Designing a minibinder against a Micromonosporaceae PH domain-containing protein

The binder covers a surface of this Micromonosporaceae PH domain-containing protein that combines acidic and basic side chains, exposed strand residues and a proline-rich loop. The 88-residue binder meets it with two helices and a C-terminal loop. All structures are computed rather than measured, as is each verdict on whether an edit helps, harms or maintains binding.

Target: MDEAESLAAWLQALTFADLTTDQAQAQVIDAVVAWGRHEGWRVYRRAPSVVPLPPPLTGNSVVDVGIARDGQPIVVEVDRLDRQRTVDKLLAEAAAGRIAIWVRWGAGPFVPPPLPVHLVTRAASRSRGTWHTDAELPAPRHSETPIDAADPEELPWS

Starting design: EEEEEEKKKKEKAKLHQKKRILEDKLLDFIEEMDALLAQGKMSEEDTKKAQKEKAKKYQKMNKALSKELKKIKVADDDEDNAEKFLKQ

Here is the predicted structure of the unmutated complex.
């Protein structure tokens, strides 16, 4: 199983309810860390990226999770928001020889990033100001074939 | 005790998340200022001044969080030695 598919399967087991945005973000990052440790790899939080910080800052940006192993290193960014700077960072990481995975969580939509950045999603919905991983939301596909866009949970006719 | 170790790991994770939130706020601000400059709504001088002032505030707060992280010692402390990652 490739690394992105492995992480996707791992994150489908992640559940939460009644979390703030910051708490849900932390839970997803913690799950990625747990995944890397379960695989037997060395896991780093806020690992240095090959991308420099923009002026006036100096030094390098970071990725949320960096994973060292005998094979290609893996870098993971976890975001609810669709930020172009994260895509740019992950593209640069992939160009440097790392497996770059973008974990997106929340309500979507989850627009696929350019290859070779891998997209992994964890659907969640917001209700009364908190986040829940309620079942029944279709996960976005890793492929570019958008055949099943309809939501089967709600029928407009009775 | 094992429960004490887990509390330390959770406290460290909260500090890492605070650093992440702080960095995102700064980078969003920098991008916002760059966008205003590109739109002609701010001068280059005002943009650079605003970004420099925000970056100084960020560096001070980020350094304080890093000091707090160093005070918390756990066994199996690879998460805090992230500089080793670039050597991969």
């Amino acid at each position: 199983m490739d690394e992105a598919e492995s992480l996707a399967a791992w994150l489908q087991a992640l559940t939460f309810a009644d979390l703030t945005t910051d708490q849900a973000q932390a839970q997803v990052i913690d799950a990625v860390v747990a995944w890397g440790r379960h695989e037997g790899w060395r896991v780093y939080r806020r690992a240095p990226s090959v991308v420099p910080l923009p002026p006036p800052l100096t030094g390098n940006s970071v990725v949320d999770v960096g994973i060292a192993r005998d094979g290609q290193p893996i870098v993971v960014e976890v975001d609810r928001l669709d930020r172009q700077r994260t895509v740019d960072k992950l593209l640069a990481e992939a160009a440097a020889g790392r497996i770059a995975i973008w974990v997106r969580w929340g309500a979507g939509p989850f627009v696929p990033p350019p290859l070779p950045v891998h997209l992994v999603t964890r659907a969640a919905s917001r209700s009364r100001g908190t986040w829940h991983t309620d079942a029944e939301l279709p996960a976005p596909r890793h492929s570019e074939t958008p055949i099943d866009a309809a939501d089967p949970e709600e029928l407009p006719w009775s | 005790e094992e429960e004490e170790e887990e509390k330390k790991k959770k406290e460290k994770a909260k500090l890492h998340q605070k650093k992440r939130i702080l960095e995102d706020k700064l980078l969003d601000f920098i991008e916002e200022m760059d966008a205003l400059l590109a739109q002609g709504k701010m001068s280059e001088e005002d943009t650079k001044k605003a970004q420099k002032e925000k970056a100084k505030k960020y560096q001070k707060m980020n350094k304080a969080l890093s000091k707090e992280l160093k005070k918390i010692k756990v066994a199996d402390d690879d998460e805090d030695n992230a500089e080793k990652f670039l050597k991969q």

Each round edits the parent sequence, the best design so far, and is compared with it. Edited positions belong to the binder, and the residues they contact belong to the target.

1. E23R and L27F alter the first helix, where E23 pairs with target R46 and L27 rests on P54 and R85; Q51N and L86R accompany them. The set is computed to be strongly unfavorable. F27 keeps the leucine's contacts and adds L53, but R23 loses the salt bridge and lies near target K89, a plausible source of repulsion.

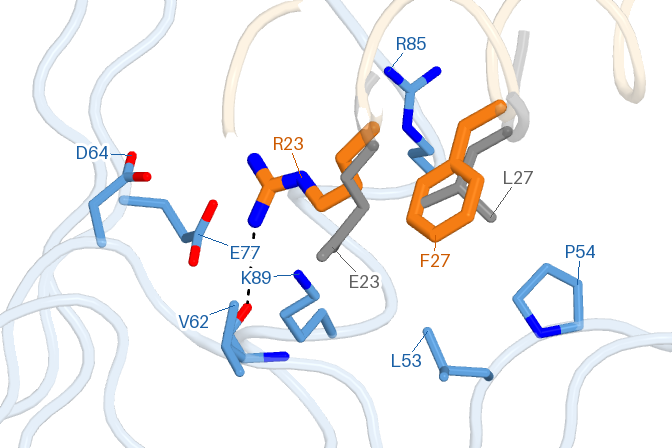
L27F and E23R near target L53, P54, R85 and K89, with old side chains gray, new ones orange and target residues blue. Only one of the repeated predictions is pictured each time, with dashes for its possible hydrogen bonds; the text goes by what most predictions agree on, which may be fewer bonds.

2. A13I, R20H and D78H come next. R20 forms salt bridges with target D64 and D79 and a hydrogen bond to the V78 backbone. By the model, this variant is far less likely to bind. H20 retains only a hydrogen bond to D64, probably lacking the reach and charge to span the acidic site.

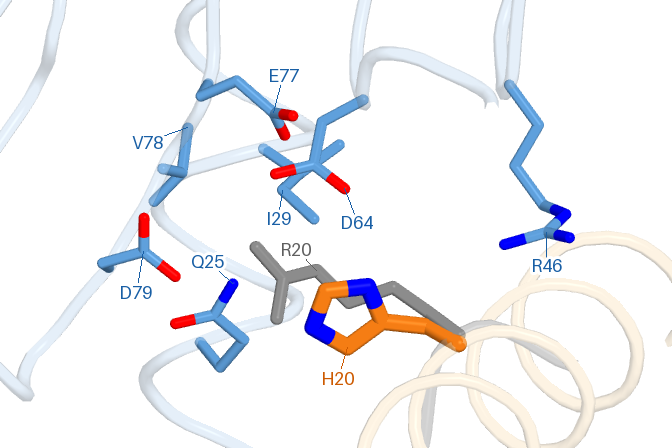
R20H with target D64, V78 and D79.

3. L26S, L27Y and A82R replace residues lying against target L57, P54 and R85, and Y44, respectively. Together they are computed to be unfavorable. R82 gains hydrogen bonds to the backbone of target R45 and R46, while binder Q17 loses its contacts. Polar groups at 26 and 27 may suit the greasy loop poorly.

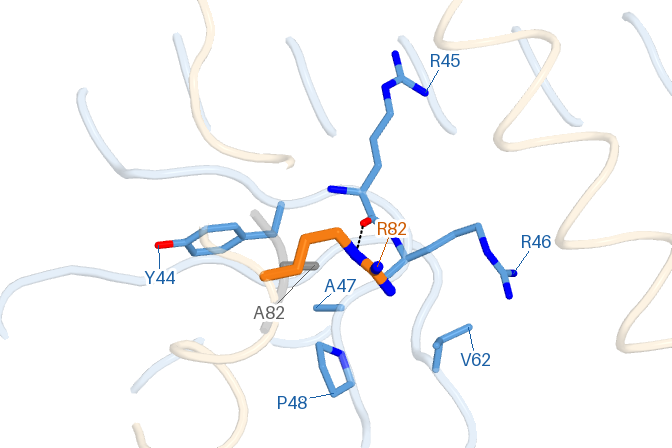
A82R beside target Y44, R45 and R46.

4. Q17E, E31Y, E83L and L86T are combined. Q17 hydrogen-bonds to the backbone of target D22, and E31 pairs with R85. Binding becomes much less likely, by the model. E17 places negative charge near D22 and Y31 makes no lasting contact, so repulsion and a lost salt bridge may both contribute.

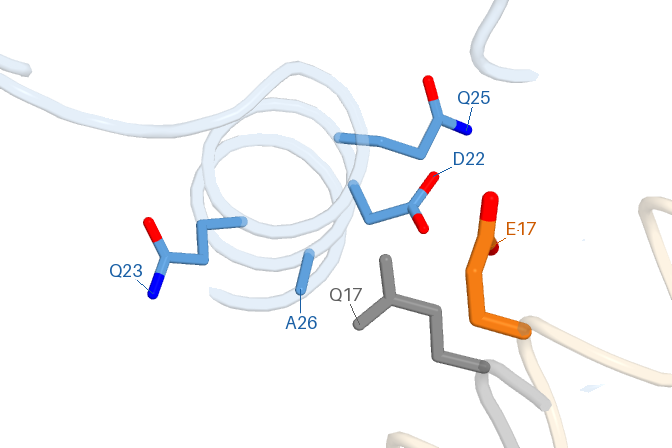
Q17E near target D22 and A26.

5. D24F removes salt bridges to target R83 and R85, and L26V shortens a side chain touching L57; E53A and L86A complete the set. The computed effect is neutral, and the parent stays. F24 lies against R83 and V26 still reaches L57. D24 also sat near target D79, so relieving that repulsion may offset the lost pairings.

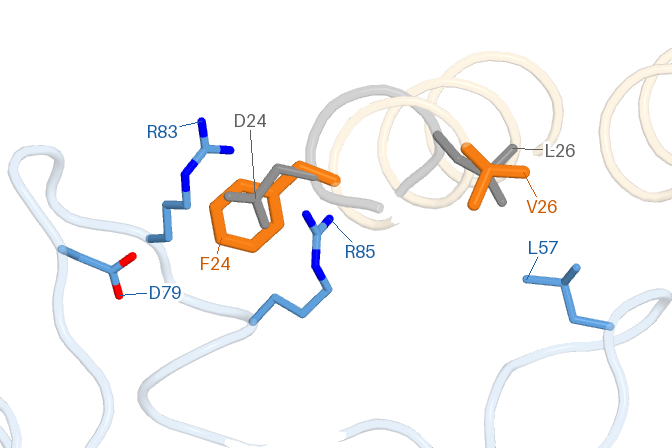
D24F and L26V with target L57, D79, R83 and R85.

6. K19H, R20Q, D28G and F85L follow. Besides R20's acidic partners, the old contacts include D28's salt bridges to target R83 and R85, and F85's seat among Y44, A47, G66, I67, P73 and V75. The result is computed to be highly unfavorable. Q20 bonds to R46 instead, G28 only grazes R85, and L85 touches just A68. Any of these losses could be responsible.

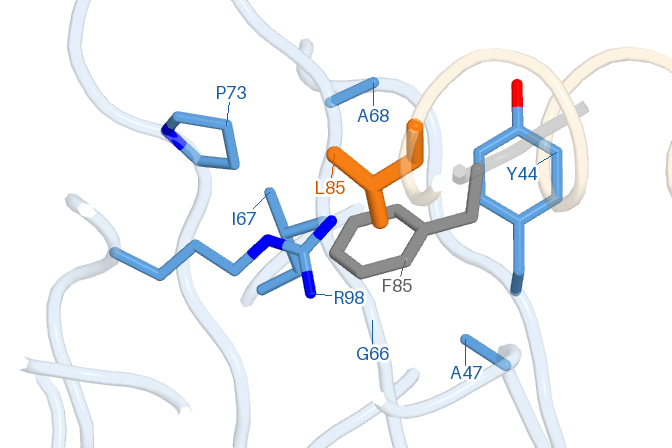
F85L among target Y44, A47, I67, A68 and P73.

7. Q17M, K52E and D76H change the residue beside target D22 and A26, one grazing P56, and one without a steady partner. This design is more likely to bind, by the model, and becomes the parent sequence. M17 lies against Q25 and A26, E52 settles on P56, and binder F85 gains a backbone hydrogen bond to target R98. Closer packing may explain the gain, though no edit is isolated.

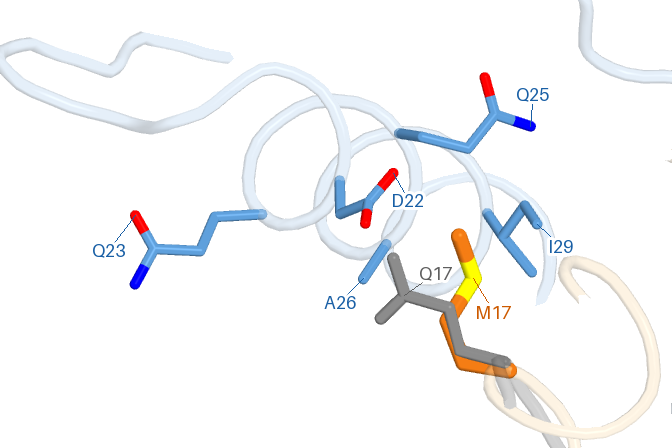
Q17M against target D22, Q25 and A26.

8. I21A trims a side chain touching target D22, E52K restores lysine beside P56, and N81V replaces a residue brushing Y44. The combination is computed to be unfavorable. A21 loses contact and K52 only skims P56, which apparently outweighs V81's new packing on Y44.

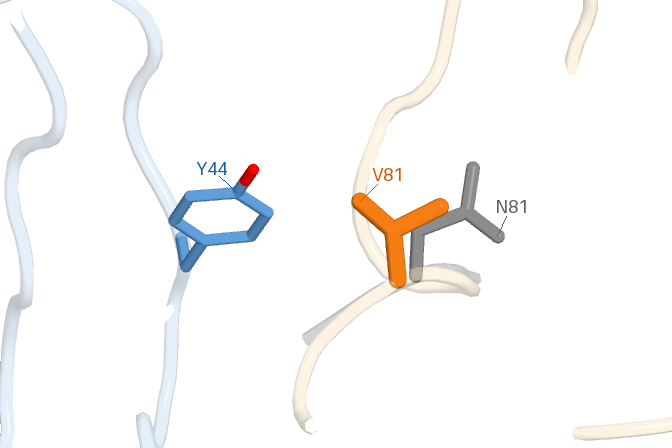
N81V beside target Y44.

9. E53A, D78P and L86A are applied to a parent in which D78 pairs with target R42 and L86 covers P48, S49 and V50. By the model, binding is about as likely as before, and the parent is retained. P78 makes no steady contact and A86 keeps only P48, suggesting that these loop contacts matter little.

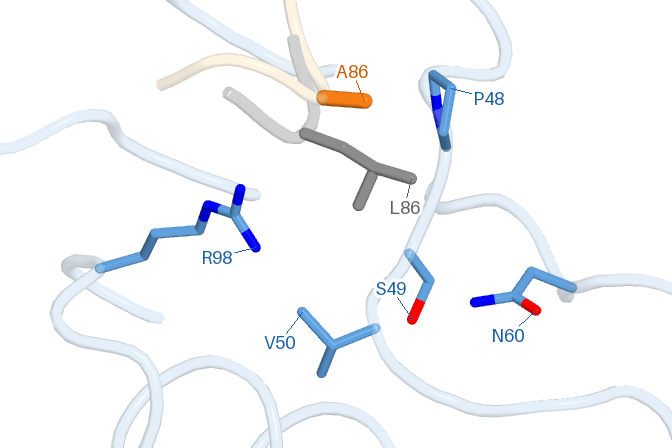
L86A with target P48, S49 and V50.

10. M17R, L27M and A82K replace residues on target Q25 and A26, on P54 and R85, and just touching Y44 and P48. They are computed to be markedly unfavorable. M27 keeps its partners and K82 bonds to the backbone of R45 and R46. However, R17 shifts to D22 without forming a salt bridge, and binder R20 packs less closely against target D64, which may account for the decline.

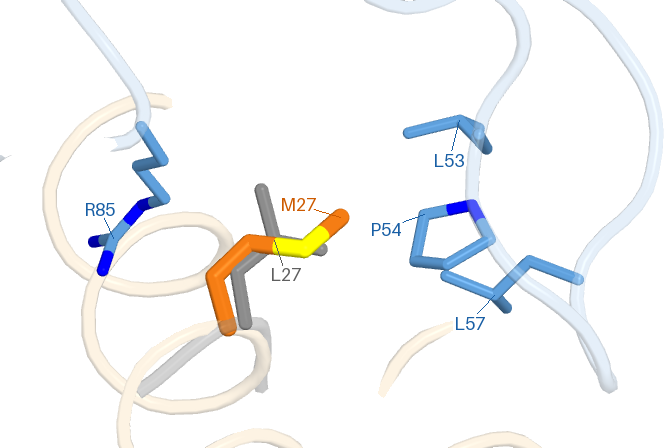
L27M with target P54, L57 and R85.

11. E1S, H16Y, D24V and A82P are made together. H16 lies on target R45 and R46, D24 sits among D79, R83 and R85, and A82 skims Y44 and P48. The set is computed to be favorable, and the parent sequence takes on all four edits. Y16 may offer the arginines a broader ring, V24 sheds both the salt bridges and the repulsion from D79, and P82 may stiffen the loop. Their separate contributions are unknown.

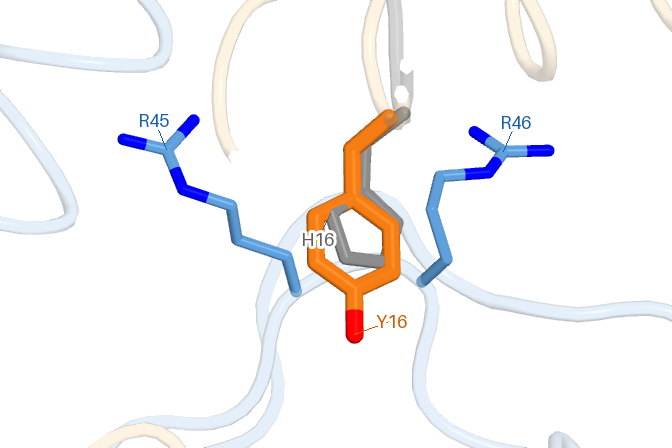
H16Y against target R45 and R46.

12. M17P, Q51Y, D80F and P82I involve residues touching target D22, Q25 and A26 (M17), P56 (Q51) and, lightly, Y44 (D80 and P82). The variant is far less likely to bind, by the model, which cannot place it reliably on the target. No contacts can be interpreted, although a proline at 17 could disrupt the first helix.

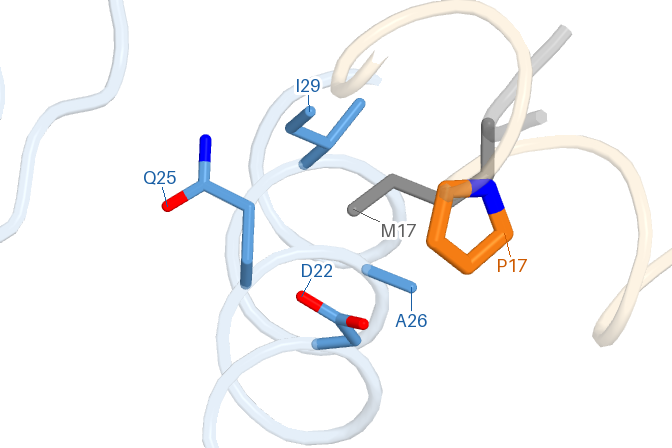
M17P with target D22, Q25 and A26.

13. Y16L, V24Y, A55W and P82D alter the ring on target R45 and R46, the valine grazing R83 and R85, the alanine on L57 and the loop proline. The computed outcome is strongly unfavorable. L16 and W55 keep their partners, and Y24 adds a hydrogen bond to E77. Binder Y58 leaves target L57, perhaps crowded by tryptophan, but the contacts do not explain so large a drop.

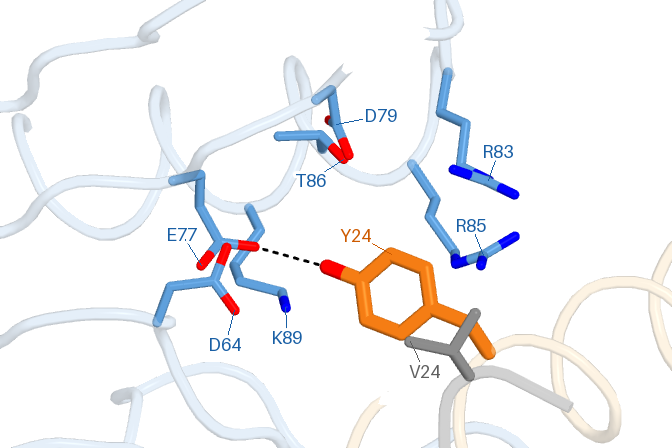
V24Y near target E77, R83 and R85.

14. Q51E and A55V lie beside target P56 and L57, D78N changes a residue now without a steady partner, and L86M one touching A68 and P73. The changes are computed to be neutral and are not kept. V55 covers both P56 and L57, E51 loosens from P56, N78 reaches R42 and M86 moves to P48. Small gains and losses seem to cancel.

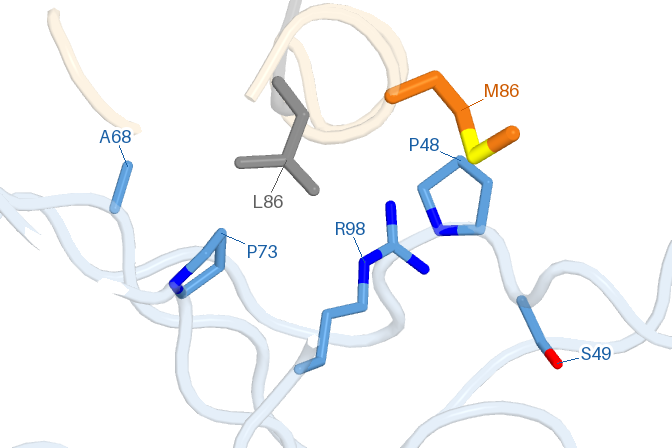
L86M with target P48, A68 and P73.

15. M17Q restores glutamine beside target D22 and A26, and E23Q removes the charge paired with R46; Q51K and N62L join them. By the model, the likelihood of binding is essentially unchanged, so the parent stands. Q17 regains its backbone hydrogen bond, while Q23 only brushes R46 and L53. Neither methionine nor that salt bridge appears essential, suggesting that round 1 suffered from more than the lost pairing.

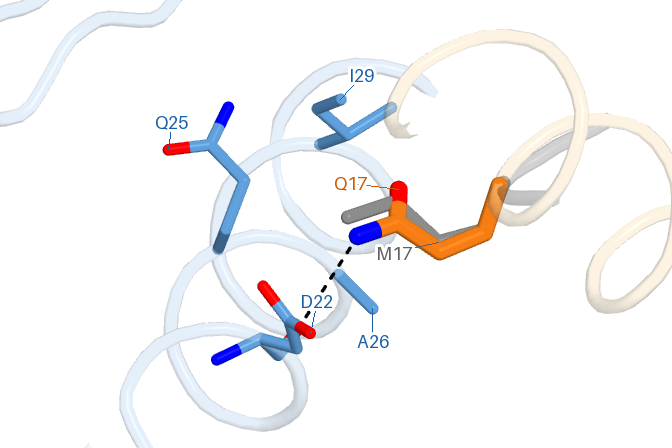
M17Q beside target D22 and A26.

16. M17K, R20A, I21V and L27I all fall on the first helix, whose old side chains meet target D22, Q25, A26, D64, D79, P54 and R85. This set is computed to be very unfavorable, and no dependable bound structure emerges. Removing R20's network is a likely cause, consistent with rounds 2 and 6, though other edits accompany it each time.

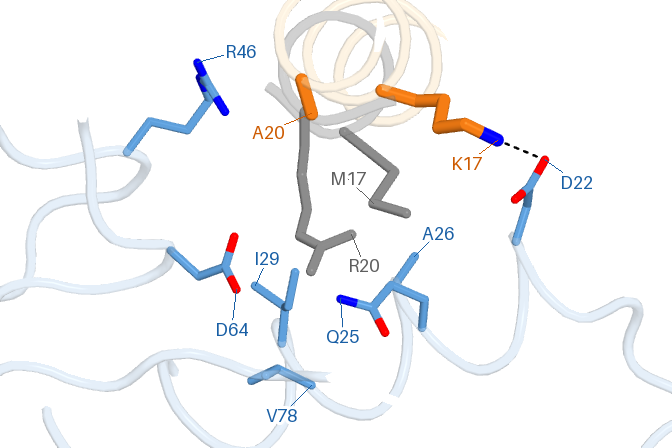
R20A and M17K with target D22, Q25, D64 and V78.

The best design comes from round 11. It carries E1S, H16Y, Q17M, D24V, K52E, D76H and A82P, has a confidently modelled interface, and is predicted to be more likely to bind than the start.

Final design: SEEEEEKKKKEKAKLYMKKRILEVKLLDFIEEMDALLAQGKMSEEDTKKAQEEKAKKYQKMNKALSKELKKIKVAHDDEDNPEKFLKQ

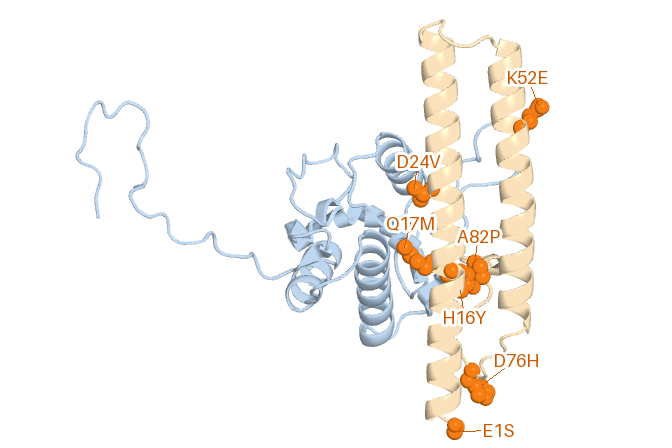
The final complex, with the target pale blue, the binder pale orange and side chains that differ from the start as orange spheres.

The predictions favor a first helix with arginine at 20, reaching target D64, D79 and the V78 backbone, and acidic residues at 28 and 31 facing target R83 and R85. Along that helix they favor tyrosine at 16 against target R45 and R46, uncharged methionine or glutamine at 17, isoleucine at 21, and leucine at 27 on target P54. Binder positions 26, 55 and 58 supply nonpolar cover for target L57, and phenylalanine at 85 fills the patch around target Y44, I67 and V75. Position 24 can do without its charge, 23 accepts glutamine, and 51, 78 and 86 tolerate several side chains.

The predictions argue against replacing R20, L27 or F85, placing a charge or proline at 17, reversing the charge at 23, or adding a basic residue at 82. Because edits always come in groups, each preference is an inference.